# Reading a minibinder interface through its substitutions

The starting design is a 93-residue minibinder modelled with its first and fourth helices against the target, PTS lactose/cellobiose transporter subunit IIA from Lacticaseibacillus. Nothing here was measured: structures and binding effects are all computed.

Target: MSTVPEDNPSEVMSIIMNGGEARSAAMAAIKAAKARDFAAAATCMNNARVAVKNAQVAHNSLLSAEARGDGADFSVLLVHAENHLSNALTIIDMADQFVDTYRELTELENRLDAKK

Starting design: MSRAALIEYVRELIEIALKRLRRLLREPGGISREDYDEIMSVVESYKRGEISEAEAASAVTRIARRVARAGNENASAIEDIAFIFKDAVAKSR

On helix 1, binder Leu13, Ile16 and Ala17 cover target Met13 and Met17, while binder Arg20 and Arg23 pair with target Glu21. On helix 4, binder Asp80 hydrogen-bonds to target His80 and His84, and binder Glu73 pairs with target Lys31.

Substitutions are always in the binder. Each design is made from and compared with the parent, the best design so far.

## Arg20→Gly + Glu73→Met + Lys91→Trp

Q: What do you predict these substitutions do to target engagement?

A: They probably weaken it. Gly20 gives up arginine's salt bridge to target Glu21 and hydrogen bonds to target Gly20 and Ser24. Met73 still meets target Met27 but cannot pair with Lys31. Trp91 reaches the target's N-terminal loop, apparently too little compensation.

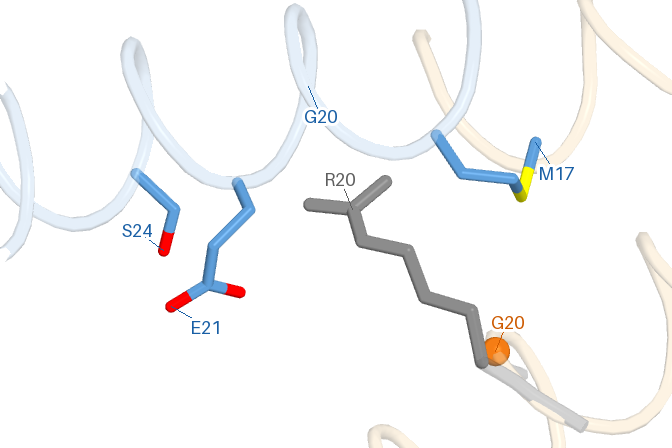
Arg20→Gly beside target Met17, Gly20, Glu21 and Ser24, with the old side chain gray, the new orange and the target blue. In every panel, a dashed line is a polar contact in that particular model; the text counts only contacts that most of the models share.

## Ile16→Tyr + Asp80→Met + Lys91→Gln

Q: In what direction, if any, would these move predicted binding?

A: Sharply downward in the prediction, which finds no reliable placement. Methionine cannot reproduce Asp80's hydrogen bonds to the target histidines, and Tyr16 may crowd target Met13, but the effects cannot be separated.

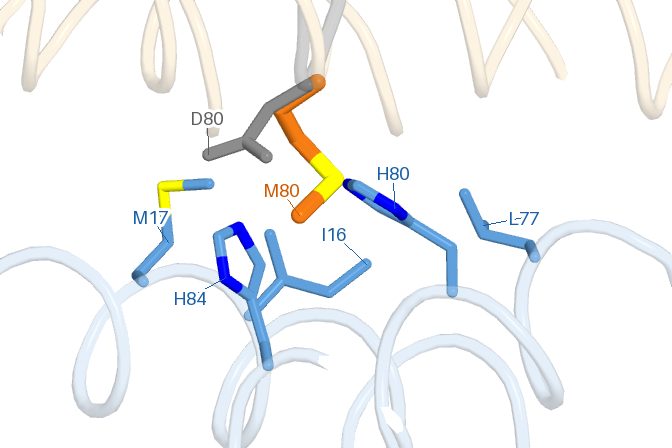
Asp80→Met, laid onto the parent's pose, near target Met17, His80 and His84.

## Arg20→Ala + Glu73→Lys + Asp80→Pro

Q: Would this variant be predicted to bind less well than the parent?

A: Yes, far weaker binding is predicted, and the pose is uncertain. Three polar anchors go at once. Lys73 could also repel target Lys31, and Pro80 could distort helix 4.

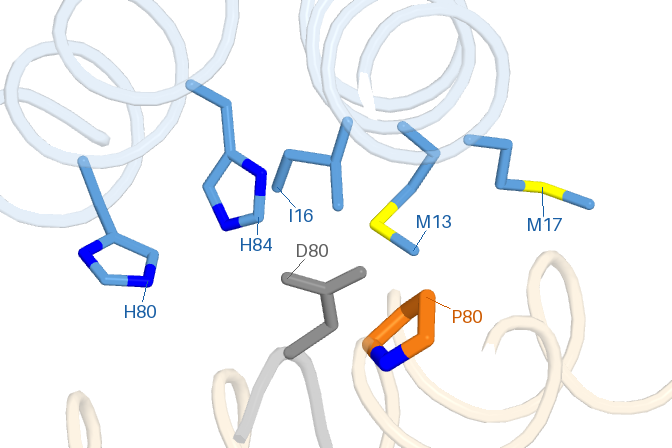
Asp80→Pro near target Met13, Met17, His80 and His84.

## Glu12→Tyr + Lys19→Pro + Phe83→Met

Q: What consequence do you predict for engagement?

A: Probably stronger engagement, and this design becomes the parent. Tyr12 rests against target Ser10, where glutamate made no lasting contact. Flexible Met83 keeps phenylalanine's contacts with target Val76 and His80 and adds Leu77. Pro19, like the lysine, stays off the target. Broader coverage may explain the gain, though no substitution is isolated.

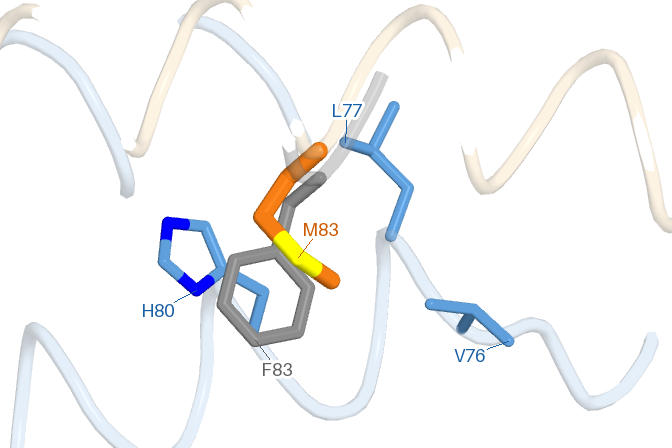
Phe83→Met beside target Val76, Leu77 and His80.

## Glu8→Lys + Glu73→Tyr

Q: Which way, if at all, would this pair move computed binding?

A: Downward, by the calculation. Position 8 makes no lasting contact before or after, while Tyr73 loses both target Met27 and the Lys31 salt bridge. The binder shifts, its Ile16 moving from target Met13 to Met17, so Glu73 may help hold the alignment.

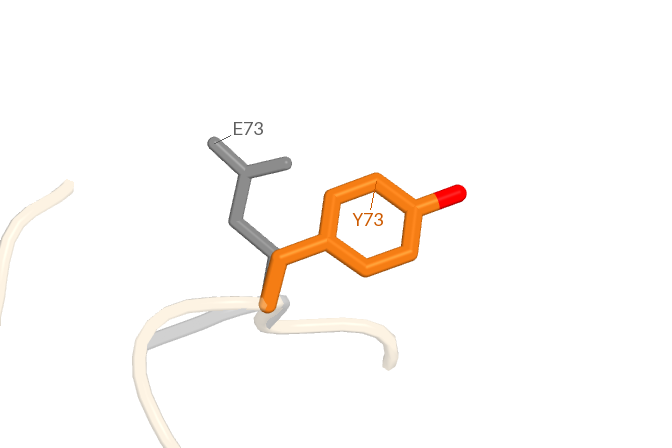
Glu73→Tyr, with the old binder laid onto the new pose and no target residue close enough to draw.

## Tyr12→Arg + Leu13→Ala + Met83→Phe

Q: Would you expect this variant to bind less well than the parent?

A: Yes, weaker binding is predicted. Arg12 trades target Ser10 for Pro9, and Phe83 gives up target Leu77. Ala13 keeps target Met13 and adds Pro9, so the cost may lie in the other two substitutions.

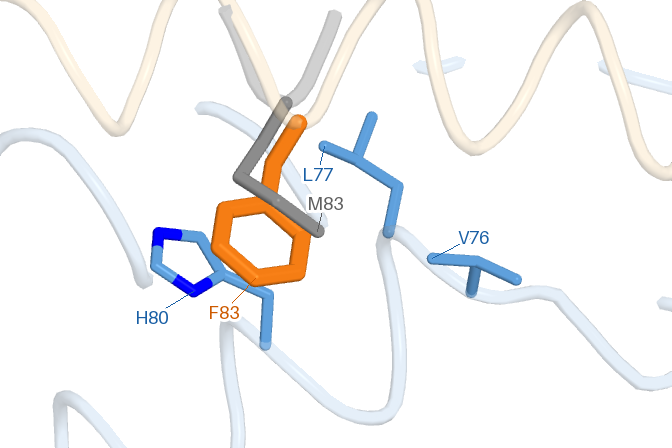
Met83→Phe beside target Val76, Leu77 and His80.

## Leu13→Ala + Arg23→Lys

Q: How do you predict engagement responds?

A: It probably strengthens, making this the new parent. Ala13 again touches target Pro9 as well as Met13, and Lys23 preserves the salt bridge to target Glu21. Binder Tyr9 gains target Asp7, and binder Tyr12 gains target Val4 and Pro9. The smaller side chain may let helix 1 settle closer to the N-terminal loop, although the lysine could contribute too.

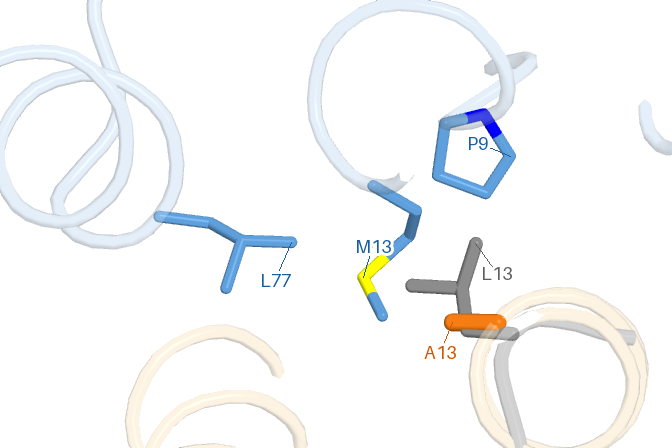
Leu13→Ala beside target Pro9, Met13 and Leu77.

## Glu8→Lys + Arg11→Lys

Q: Would these shift modelled binding up, down or not at all?

A: Far down in the model, leaving no dependable pose. In the parent, Glu8 only grazes target Thr3 and Pro5, and Arg11 hydrogen-bonds to target Ser2. Lysine may not reproduce that bond, but such modest contacts hardly explain so large a drop.

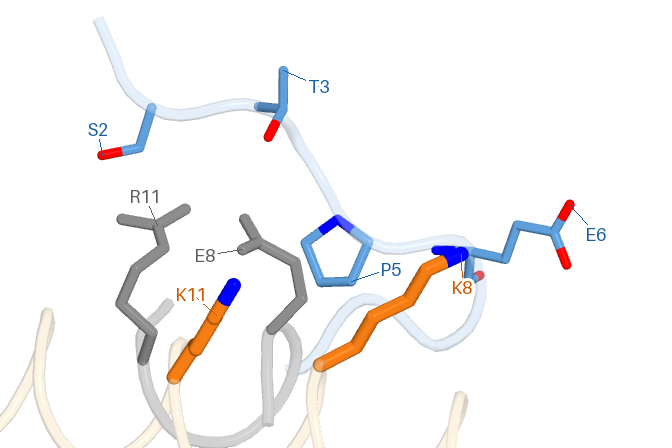
Glu8→Lys + Arg11→Lys, laid onto the parent's pose, near target Ser2, Thr3, Pro5 and Glu6.

## Ala13→Ser + Arg20→Tyr + Lys91→Leu

Q: Should one expect a loss of binding here?

A: Yes, a large loss is predicted, with the placement unresolved. Tyr20 cannot form a salt bridge with target Glu21, nor can Leu91 form the one that the parent's lysine makes with target Asp7. Ser13 also brings a hydroxyl to a nonpolar spot.

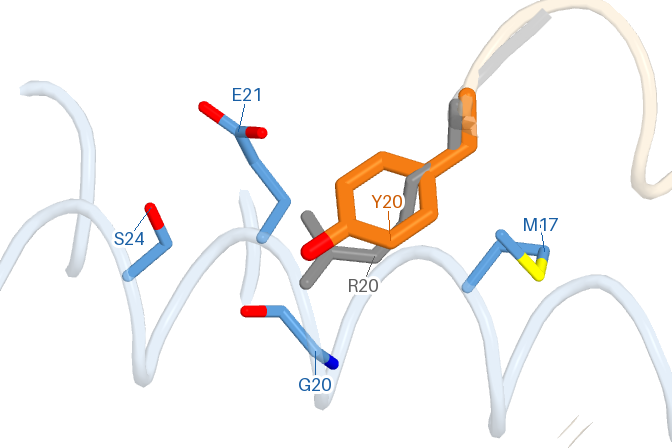
Arg20→Tyr near target Met17, Gly20, Glu21 and Ser24.

## Ile16→Lys + Arg20→Ile

Q: What is your prediction for engagement?

A: Probably weaker engagement. Lys16 retains target Met13 but loses Ser10. Ile20 retains target Met17 but none of arginine's polar bonds. New hydrogen bonds from binder Asp87 to the backbone of target Val76 and Leu77 apparently do not make up the difference.

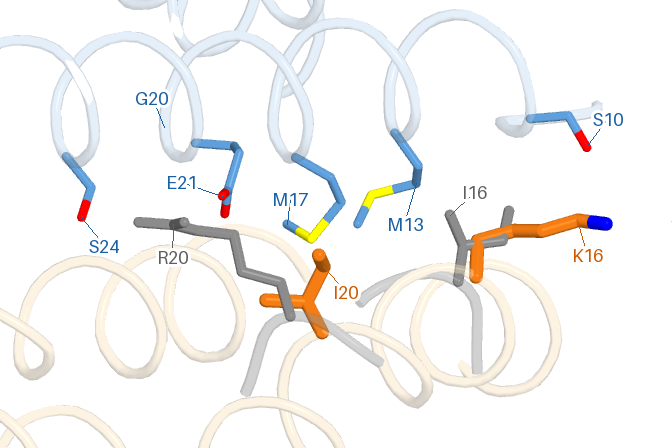
Ile16→Lys + Arg20→Ile near target Ser10, Met13, Met17, Glu21 and Ser24.

## Tyr12→Ile + Asp80→Thr

Q: Where, if anywhere, would these move predicted binding?

A: Steeply downward, as computed. Tyr12 spans target Val4, Pro5 and Pro9 and hydrogen-bonds to Ser10, whereas isoleucine reaches only Pro9. Neutral Thr80 keeps the bond to target His80 but loses His84 and Met17. Thinning the contacts of both helices together probably accounts for the drop.

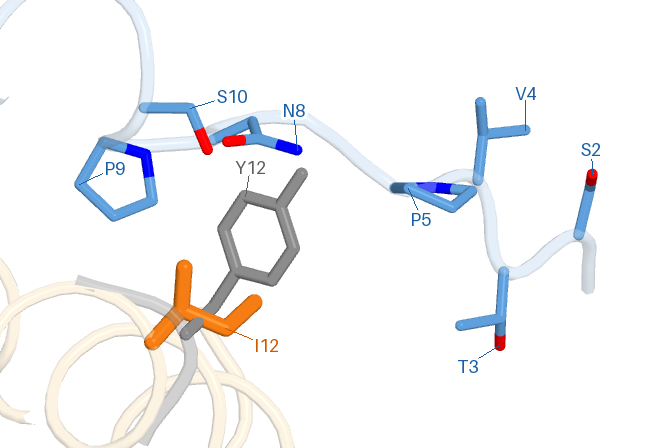
Tyr12→Ile beside target Val4, Pro5, Pro9 and Ser10.

## Glu73→Lys + Met83→Gln + Ile84→Met

Q: Would one expect this design to trail the parent?

A: Yes, much weaker binding is predicted, and no trustworthy pose emerges. Lys73 reverses the charge facing target Lys31, Gln83 offers a polar amide to target Val76 and Leu77, and Met84 replaces a branched side chain on target Met13. Any of these could contribute.

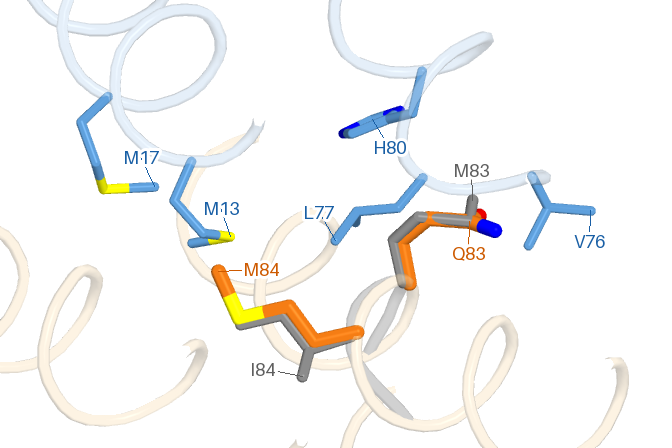
Met83→Gln + Ile84→Met, laid onto the parent's pose, near target Met13, Val76, Leu77 and His80.

## Ala13→Thr + Ile84→Lys + Lys91→Gln

Q: What would you forecast for engagement?

A: Probably far weaker engagement; the binder cannot be placed with confidence. Thr13 and Lys84 bring a hydroxyl and a charge to target Met13, which likely prefers nonpolar neighbours. Gln91 removes the charge paired with target Asp7.

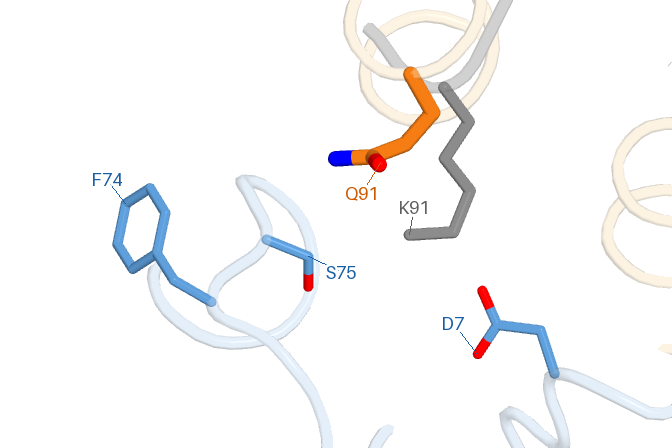
Lys91→Gln, laid onto the parent's pose, near target Asp7, Phe74 and Ser75.

## Arg11→Tyr + Glu73→Trp + Ile84→Met

Q: In what direction, if any, would computed binding go?

A: A long way down, the model predicts. Tyr11 merely brushes target Ser2, Trp73 exchanges the salt bridge with target Lys31 for contact with target Arg23 and Met27, and Met84 stays on target Met13. Binder Lys91 also loses target Asp7. Aromatic bulk seems a poor replacement for these polar links.

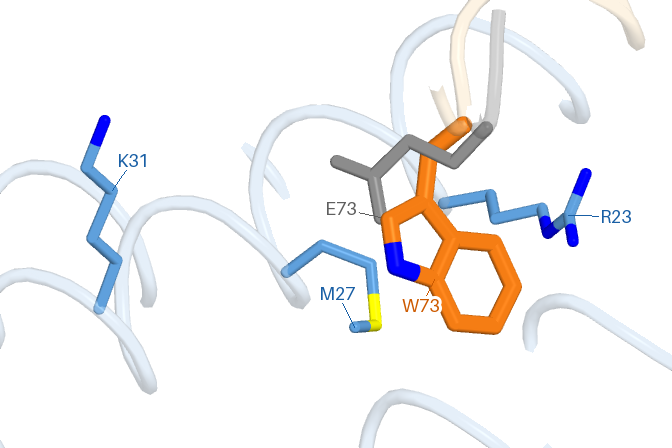
Glu73→Trp beside target Arg23, Met27 and Lys31.

## Arg11→Glu + Ala13→Pro

Q: Would you predict poorer binding from this pair?

A: Yes, far poorer binding is expected. Glu11 loses target Ser2, and Pro13 keeps target Met13 but loses Pro9. Binder Tyr9 and Tyr12 also shed contacts with the target's loop, perhaps because proline bends this stretch of helix 1.

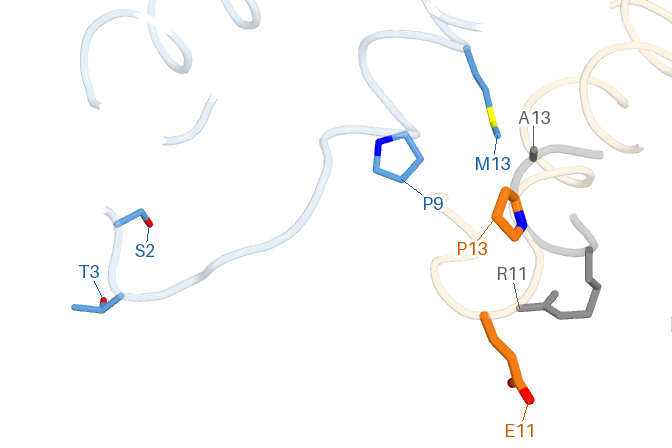
Arg11→Glu + Ala13→Pro near target Ser2, Thr3, Pro9 and Met13.

## Arg11→His + Ala17→Trp

Q: What effect on engagement do you predict?

A: Probably much weaker engagement. The shorter His11 loses the hydrogen bond to target Ser2. Trp17 lies against target Met13 instead of Met17, suggesting that its rings do not fit alanine's space.

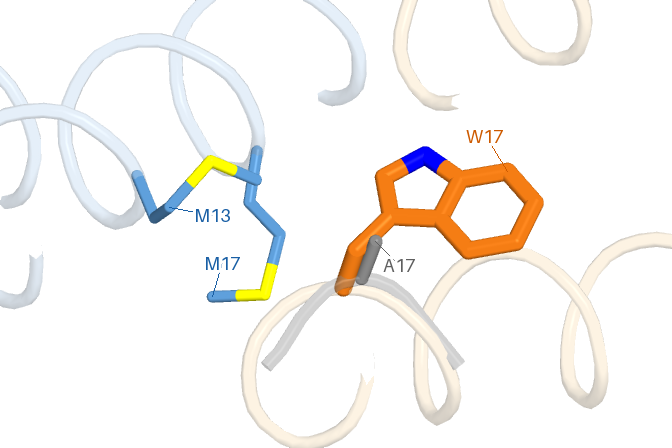
Ala17→Trp beside target Met13 and Met17.

## Met83→Val + Lys86→Ile

Q: Which way, if either, would these move modelled binding?

A: Neither; predicted binding stays about level, and the parent is kept. Val83 holds target Leu77 and His80 while releasing Val76, which position 86 only grazes as either residue. Binder Lys91 loses its salt bridge to target Asp7, suggesting that this link is dispensable.

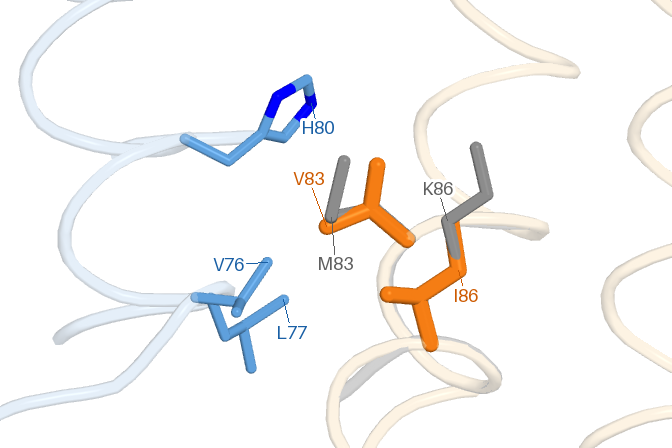
Met83→Val + Lys86→Ile near target Val76, Leu77 and His80.

## The resulting design

The best design overall carries Glu12→Tyr + Leu13→Ala + Lys19→Pro + Arg23→Lys + Phe83→Met. It is predicted to bind better than the start, with a confidently modelled interface.

Final design: MSRAALIEYVRYAIEIALPRLRKLLREPGGISREDYDEIMSVVESYKRGEISEAEAASAVTRIARRVARAGNENASAIEDIAMIFKDAVAKSR

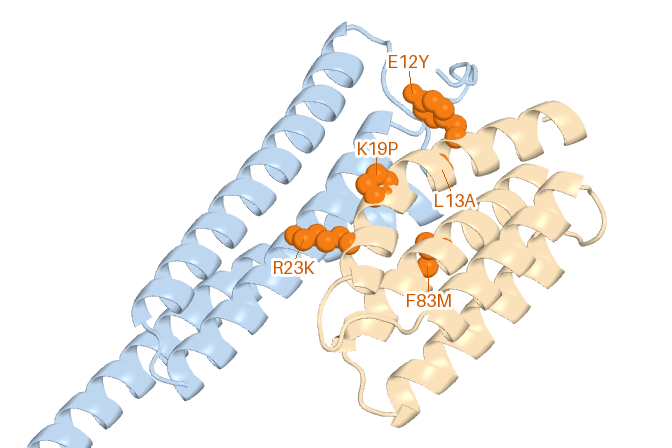
The whole final complex, with the target pale blue, the binder pale orange and side chains that differ from the start as orange spheres.

## What this target wants

Because substitutions came in groups, preferences at single positions are inferences. The predictions favor a nonpolar centre over target Met13 and Met17, with small alanines at binder positions 13 and 17 and isoleucines at 16 and 84. Beside it, they favor Tyr12 along the target's N-terminal loop and an aliphatic residue at 83, methionine or valine, against target Leu77 and His80.

They also favor keeping the polar partners: binder Arg20 for target Glu21 and Ser24, Asp80 for the two histidines, Glu73 for Lys31, Arg11 for Ser2, and a positive charge at 23 for Glu21. They argue against trading these for hydrophobic bulk, reversing their charges, putting polar or oversized side chains on the methionine patch, or placing proline at binder positions 13 or 80.